# Mutating a nanobody against a response regulator receiver domain

The starting design is a 114-residue nanobody modelled against a response regulator receiver domain-containing protein from Pleomorphomonadaceae. All structures here are computed, and each change in binding is inferred from those predictions rather than measured.

Target sequence: MTLRNILIVEDDPIFAMDLADMAWEAGCTPIGPAHCLQGALELASRHPIDLAVIDVNLSDGRTGLAVARLVQEQYGVRTIVLSGELPDPSALKAHEHVFVRKPVPPHVIREILAARPVDPDHAAAA

Starting nanobody: QVQLQESGGGLVQAGGSLRLSCAASGSISSMSIMGWYRQAPGKQREFVAISSKNVEDAAGSVKGRFTISRDNAKNTVYLQMNSLEPEDTAVYYCNVWNGRNQYWGQGTQVTVSA

A model of the two together, with the target as the first chain:
């Protein structure tokens, strides 16, 4: 089985714990949380990261977009970016970055952490 | 190993400009992340601006006033600071990520008088 390390970049401790629980439920290892750009880079430099879940608003401002671009650029990390606003569609694109609008339904995160874009009925085969 | 040499700090009146430089020596490339952080007395170090091969960004509080740039031939990153305000007073630190290793400069003081 492929073990996956999920970097969590979120400064809200309650939501960060929810994300960590979802990662554990998906058989992944949550790394973090990091609260800011510097903390995210520190964790990404020290751990092999397979996917990052990143809130745009962090303790040092709206640095989550820079985090997403930097970890993808430097380490090839695919990112899920959580935002309360619709981003410019051209700013975060394609297979490297996925935008999810807050408030995030838990099933959306669970599907993403399961590493597939299929619904639960398809995945459960039941 | 990377060594960092910051320069360009000083005392300036509000509304003025300064240009900080950070020259990196050692094993560094255009793929390295180079940036600036600052720390005012009694506060935590905060993000100012960052530059990599394909990414440039600045903190919202300085966006439009501060511009980061780099000269890869000299392995030097610059911070052009315009329209300075007293709230910009801090020690400014150069920060470099080269692969998985992080390096910090010693800091340069910027003081903006009212």
């Amino acid at each position: 089985m492929t073990l996956r390390n999920i970097l969590i970049v979120e400064d809200d401790p309650i939501f960060a714990m929810d994300l960590a629980d979802m990662a554990w439920e998906a058989g992944c290892t949550p790394i973090g949380p990091a609260h800011c750009l510097q903390g995210a880079l520190e964790l990404a430099s020290r751990h092999p990261i397979d996917l990052a879940v990143i809130d745009v608003n962090l303790s040092d401002g709206r640095t989550g977009l820079a985090v997403a671009r930097l970890v993808q650029e430097q380490y090839g990390v695919r990112t899920i970016v959580l935002s309360g606003e619709l981003p410019d569609p051209s700013a975060l694109k394609a297979h490297e970055h996925v935008f999810v609008r807050k408030p995030v339904p838990p099933h959306v995160i669970r599907e993403i952490l399961a590493a597939r874009p299929v619904d639960p009925d398809h995945a459960a085969a039941a | 190993q990377v060594q960092l040499q910051e320069s360009g700090g000083g005392l300036v009146q509000a509304g003025g400009s300064l240009r900080l430089s950070c020259a990196a020596s050692g094993s560094i490339s255009s793929m390295s992340i180079m940036g600036w952080y600052r720390q005012a007395p009694g506060k935590q170090r905060e993000f100012v601006a960052i530059s990599s091969k394909n990414v440039e960004d600045a903190a919202g509080s300085v966006k439009g006033r501060f511009t980061i740039s780099r000269d890869n031939a000299k392995n030097t990153v610059y911070l052009q600071m315009n329209s300075l305000e007293p709230e910009d007073t801090a020690v400014y630190y150069c920060n470099v990520w080269n692969g998985r290793n992080q390096y910090w400069g010693q800091g340069t003081q910027v003081t903006v008088s009212a």

Numbering runs sequentially along each chain, not by an antibody scheme. The nanobody lies across two helical stretches of the target, L37 to R46 and T63 to Y75. CDR1 and CDR2 mainly meet the second, CDR3 reaches both, and framework residues Y37, F47 and W104 rest against target Q38 and T63.

Mutations are always in the nanobody. Each mutant is compared with the parent sequence, the best design up to that point.

## I33F and G99V

I33 in CDR1 packs against target L41, L70 and Q74, while the backbone of G99 in CDR3 hydrogen-bonds to target Y75. Predicted affinity falls sharply. The mutant has no reliable pose, so either new side chain could be responsible.

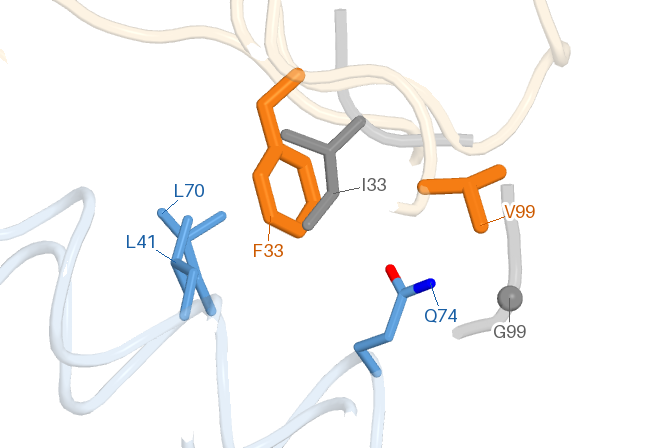
I33F and G99V near target L41, L70 and Q74, with old side chains gray, new ones orange and target residues blue. Each close-up shows one of several predicted models, with close polar atoms joined by dashes; the text goes by what most predictions agree on, which may be fewer bonds.

## M31Q and R100T

M31 in CDR1 makes a backbone hydrogen bond to target Q74, and R100 in CDR3 only grazes target S45. Again the fall in predicted affinity is large. The nanobody cannot be placed with confidence, which the modest original contacts do not explain.

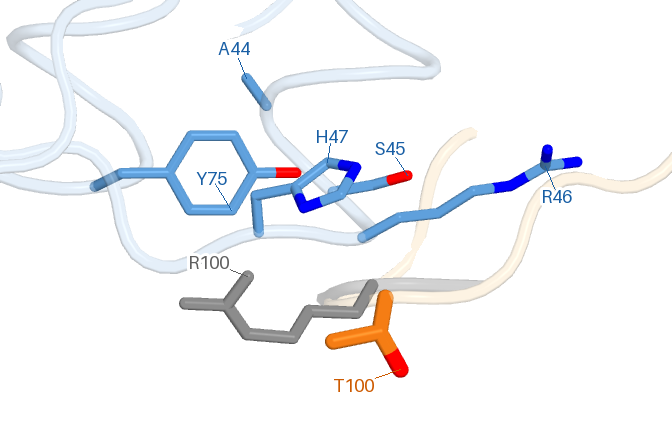
R100T, overlaid on the parent's pose, near target A44 to H47 and Y75.

## I33L and R100Y

Leucine replaces its isomer against target L41, L70 and Q74, and tyrosine replaces the arginine beside target S45. Predicted affinity drops steeply, leaving no dependable pose. Leucine branches differently from isoleucine and may fit less well, but its effect cannot be separated from the tyrosine's.

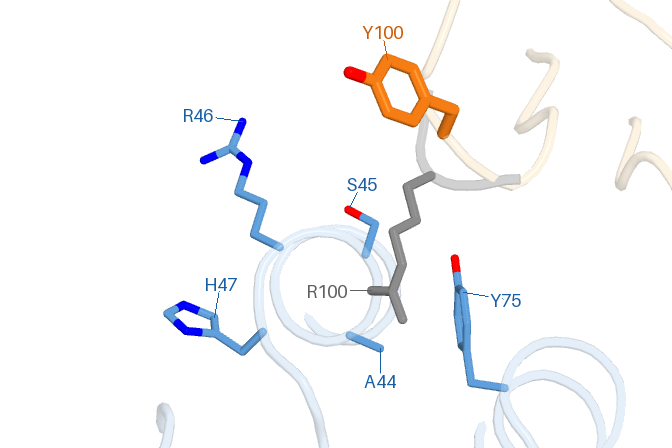
R100Y, overlaid on the parent's pose, near target A44 to H47 and Y75.

## N54T and D57E

In CDR2, N54 forms backbone hydrogen bonds with target R69 and E73, and D57 lies against target A66. Predicted affinity rises, and this mutant becomes the parent sequence.

T54 keeps the backbone bond to E73 and adds one through its hydroxyl, a good donor for a carboxylate. E57 still packs on A66. The added bond is a plausible cause, though the longer glutamate may contribute.

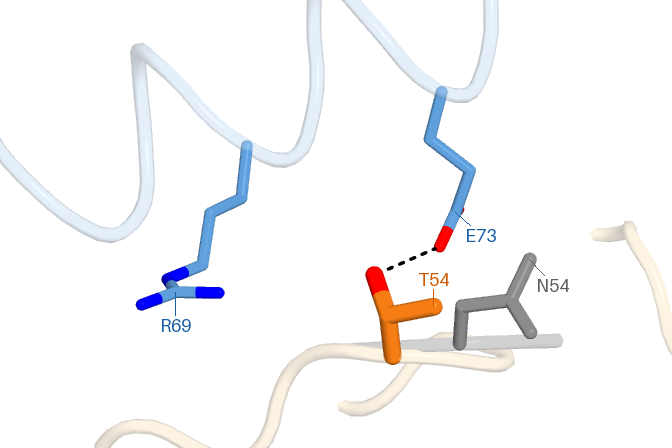
N54T with target R69 and E73.

## N95G and R100P

N95 in CDR3 has no lasting target contact. In the new parent, R100 hydrogen-bonds to the backbone of target A44 and S45 and packs against target Y75. This pair lowers predicted affinity.

G95 makes no steady contact either, and P100 merely brushes S45. Nanobody G99 loses its bond to Y75, and gains elsewhere, including a salt bridge from nanobody E57 to target R69, do not compensate. Proline has no hydrogen-bond donor, so it probably cannot anchor the loop as arginine does.

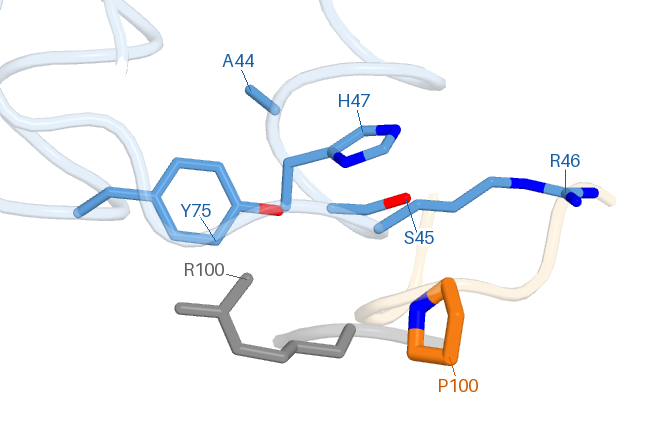
R100P with target A44 to H47 and Y75.

## S52R and W97Y

S52 in CDR2 hydrogen-bonds to target E73, and W97 in CDR3 covers target L41, E42 and S45. A large fall in predicted affinity follows, with no trustworthy pose. Arginine complements glutamate in charge but may not fit a serine's space; the tyrosine could also be at fault.

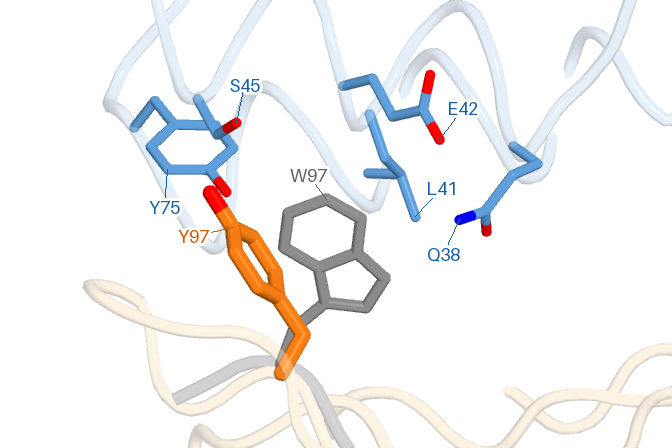
W97Y, overlaid on the parent's pose, near target Q38, L41, E42, S45 and Y75.

## S32A and W97I

S32 in CDR1 makes no steady contact, while W97 spans target L41, E42 and S45. Predicted affinity goes up, and both mutations enter the parent sequence.

A32 lightly touches target Q74, and I97 packs only on L41. Meanwhile nanobody K53 gains a backbone bond to target E73, T54 packs against E73, and R100 reaches the backbone of target H47, although M31 loses its bond to Q74. A compact aliphatic side chain may suit L41 and let the loops settle closer, but the alanine could share the credit.

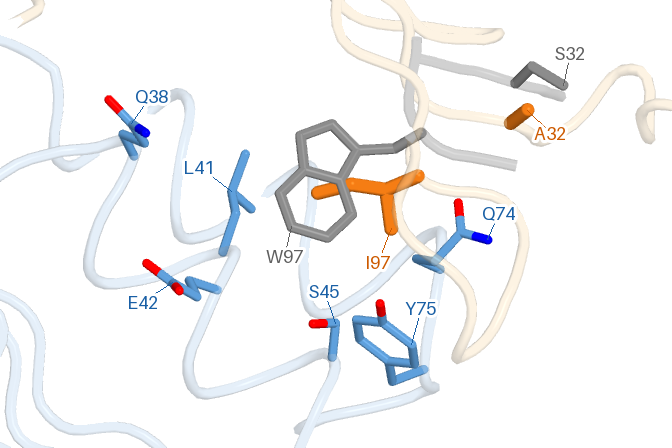
W97I and S32A with target Q38, L41, E42, S45, Q74 and Y75.

## I97V and R100M

I97 packs on target L41, and R100 now bonds to the backbone of target A44, S45 and H47 while resting on target Y75. Here predicted affinity falls.

The shorter V97 loses L41 and only skims target S45, Q74 and Y75. M100 packs along target S45, R46 and H47 without arginine's hydrogen bonds. Either loss could outweigh the new backbone bonds from nanobody M31 and G99 to Q74.

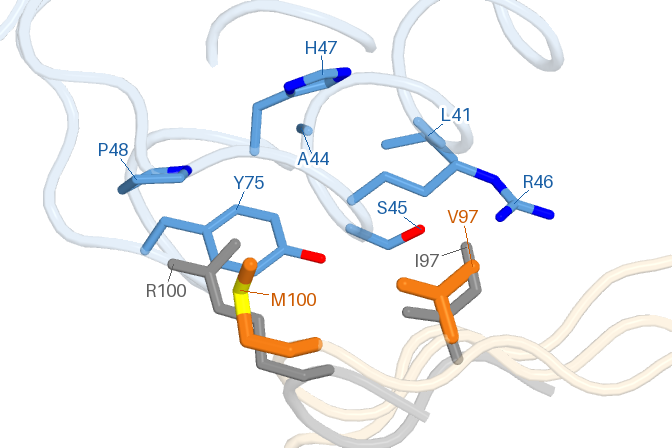
R100M and I97V with target L41, A44 to P48 and Y75.

## N98T and R100L

N98 in CDR3 grazes target Q74, and R100 holds the target backbone at A44, S45 and H47. Predicted affinity falls a long way.

T98 touches Q74 just as lightly, but L100 makes only faint contact with arginine's former partners. Nanobody T54 also loses a backbone bond it has been making to target R69. Leucine's inability to donate side-chain hydrogen bonds is the likelier cause.

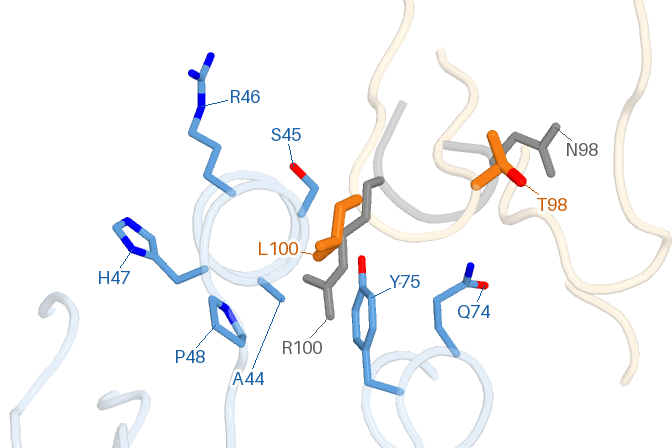
R100L and N98T with target A44 to P48, Q74 and Y75.

## V55M and R100I

V55 in CDR2 packs against target R69 and L70, and R100 bonds to the backbone at the end of the other target helix. The result is a steep fall in predicted affinity.

M55 keeps valine's contacts and extends to target A66, which nanobody E57 no longer packs against. I100 just brushes target S45. Losing arginine's bonds probably matters, and methionine may also crowd its neighbour.

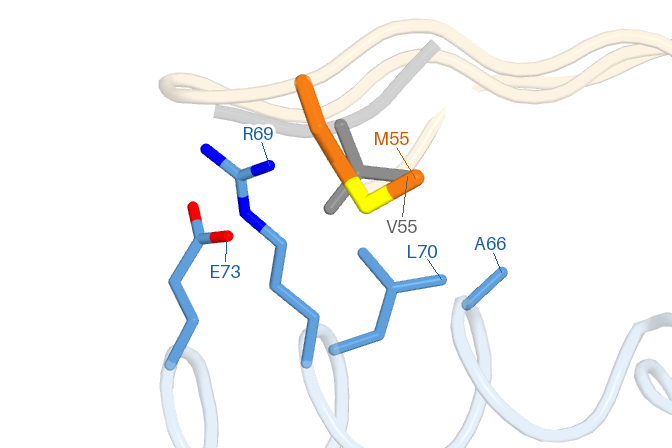
V55M with target A66, R69, L70 and E73.

## V55P and G99A

V55 rests on target R69 and L70, and G99 bonds through its backbone to target Y75. Predicted affinity is much lower for this mutant.

A99 preserves its bond, but P55 leaves L70 and scarcely meets R69. Nanobody K53 and T54 lose backbone bonds to target E73 and R69, respectively. This suggests that proline distorts CDR2.

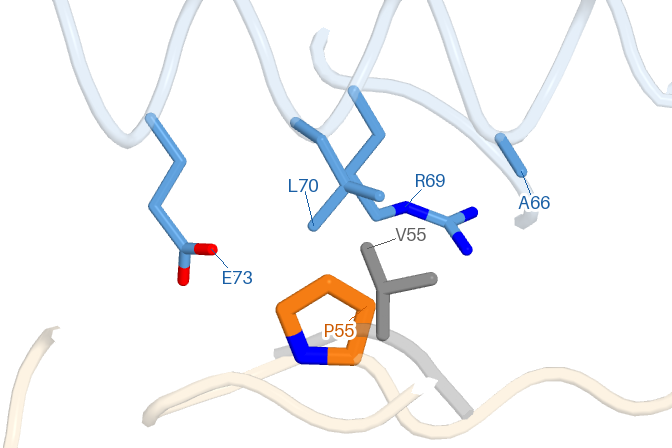
V55P with target A66, R69, L70 and E73.

## E56I and Q102N

E56 in CDR2 has no steady target contact, and Q102 in CDR3 lightly touches target E42. With these mutations predicted affinity rises, giving a new parent sequence.

I56 still makes no steady contact, and N102 grazes target E42 and S45. Nanobody M31 and G99 gain backbone bonds to target Q74. The mutated residues' own contacts do not explain the rise, so the effect may be indirect.

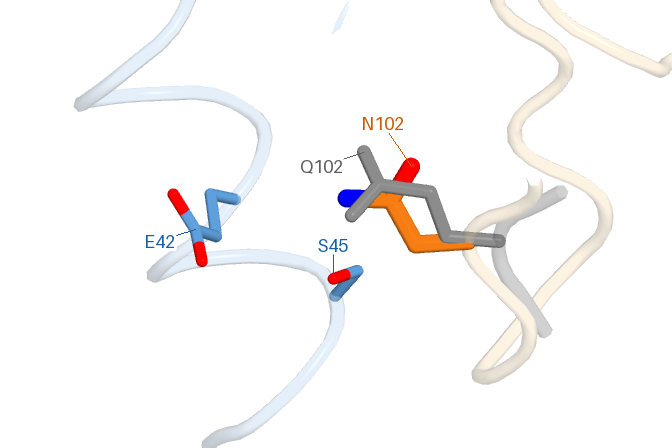
Q102N with target E42 and S45.

## I33H and G99H

I33 sits against target L41, L70 and Q74, and the G99 backbone now bonds to target Q74 and Y75. Predicted affinity holds about steady, and the parent is retained.

H33 keeps the packing and adds hydrogen bonds to Q74 and the L70 backbone, while H99 keeps glycine's bonds. Nanobody M31 and K53 lose backbone bonds, perhaps cancelling the gain. In this background, a ring appears tolerable at both positions.

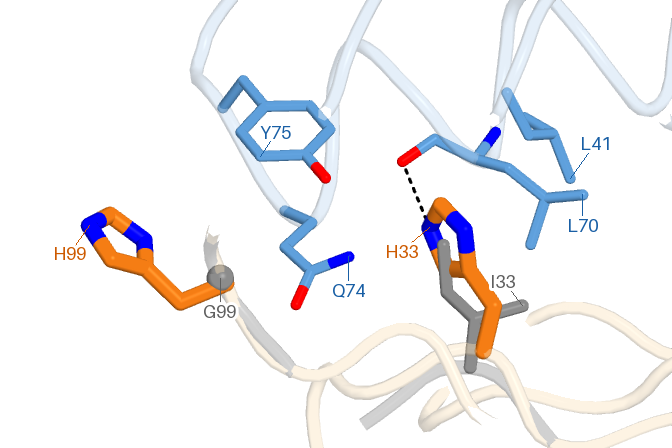
I33H and G99H with target L41, L70, Q74 and Y75.

## T54Y and N102H

T54 packs on target E73, bonds to it through both hydroxyl and backbone, and has a backbone bond to target R69. N102 grazes target E42 and S45. Predicted affinity declines.

H102 packs on both its neighbours and hydrogen-bonds to S45. Y54, however, keeps only the packing and backbone bond with E73, probably because its hydroxyl sits too far out. Nanobody K53, G99 and R100 also lose bonds, which may add to the cost.

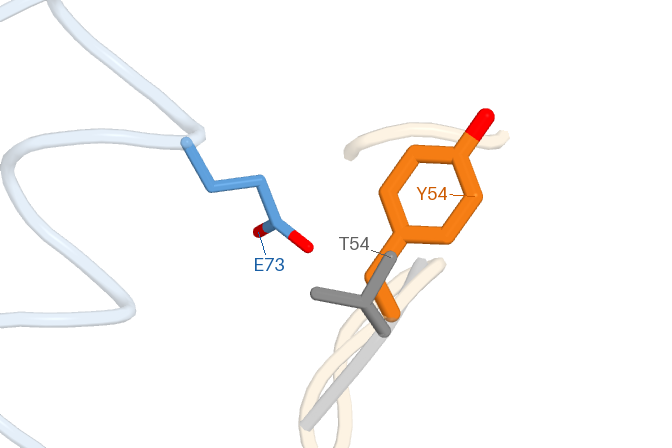
T54Y with target E73.

## V55T and I97L

V55 contacts target R69 and L70, and I97 contacts target L41. These conservative swaps bring predicted affinity down.

T55 packs on target A66 and L70 but loses R69, and L97 trades L41 for target S45. Threonine puts a hydroxyl where a methyl was, and leucine moves the branch point, so either may spoil a close hydrophobic fit.

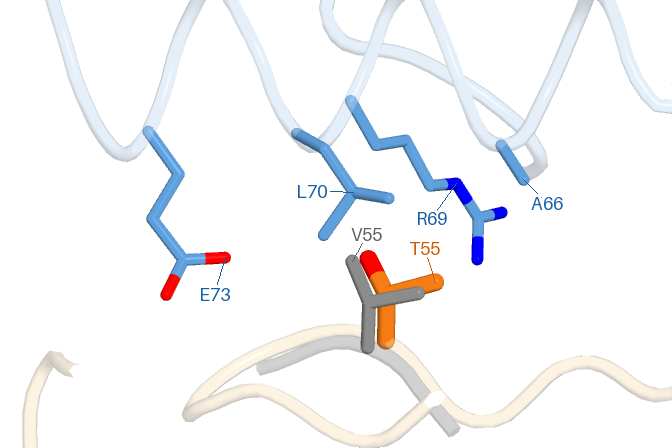
V55T with target A66, R69, L70 and E73.

## I50Y and S52N

In CDR2, I50 packs on target L70 and S52 hydrogen-bonds to target E73. Predicted affinity plunges, and no convincing pose remains. Both replacements are larger, so crowding is plausible, as with S52R, but neither is tested alone.

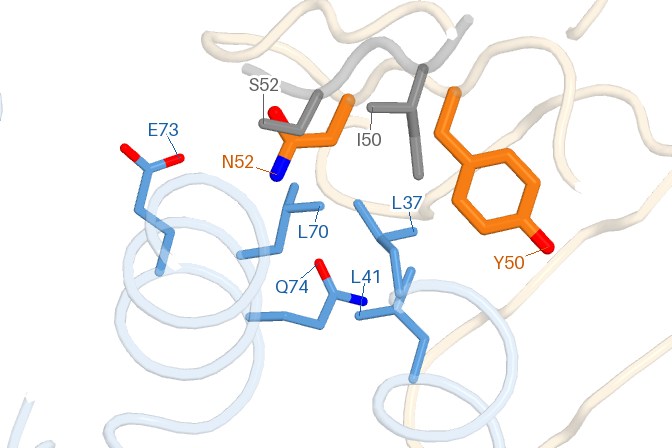
I50Y and S52N near target L37, L41, L70, E73 and Q74.

## V55S and I97V

Smaller residues replace V55, against target R69 and L70, and I97, against target L41. Predicted affinity falls.

S55 only skims R69 and L70, V97 again loses L41, and nanobody T54 loses its backbone bond to R69. Both side chains seem too small to maintain the packing.

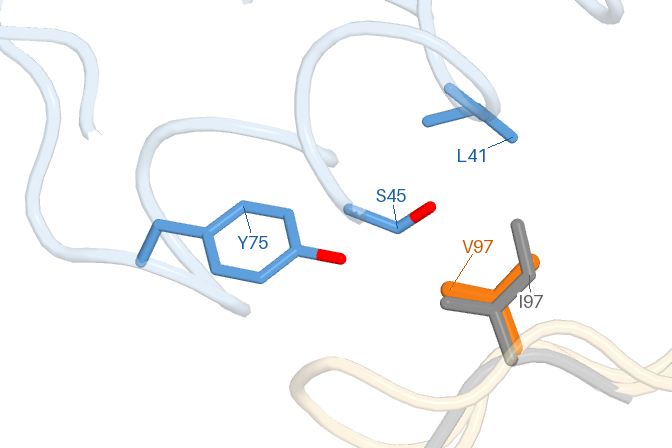
I97V with target L41, S45 and Y75.

## The resulting design

The best design carries S32A, N54T, E56I, D57E, W97I and Q102N. Its predicted affinity is far above that of the start, and its interface is modelled with confidence.

Final nanobody: QVQLQESGGGLVQAGGSLRLSCAASGSISSMAIMGWYRQAPGKQREFVAISSKTVIEAAGSVKGRFTISRDNAKNTVYLQMNSLEPEDTAVYYCNVINGRNNYWGQGTQVTVSA

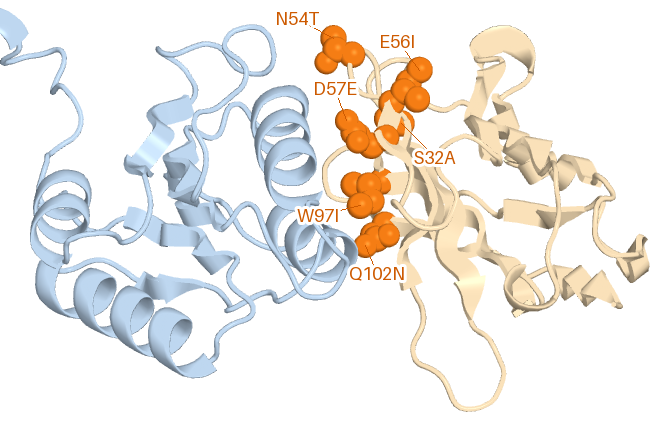
The final complex, with the target pale blue, the nanobody pale orange and the mutated side chains as orange spheres.

## What this target wants from a binder

Because the mutations come in pairs, preferences at single positions are inferences. The predictions favor compact hydrophobic side chains over target L41 and L70: isoleucine at nanobody 33, 50 and 97, and valine at 55. Histidine is tolerated at 33 alongside H99. Framework Y37, F47 and W104 extend the packing to target L37, Q38 and T63.

At target E73, the predictions favor small hydroxyl side chains, nanobody S52 and T54, supported by backbone bonds from K53 and T54. Target Q74 and Y75 are held through the backbones of nanobody M31 and G99. Arginine is favored at nanobody 100, where it can donate hydrogen bonds to the target backbone at A44, S45 and H47; every mutant lacking it has lower predicted affinity.

The predictions argue against uncharged replacements for that arginine, bulkier residues at 50, 52 and 54, and longer, polar or proline substitutes at 55. They also disfavor valine or leucine at 97, both of which give up the packing on target L41.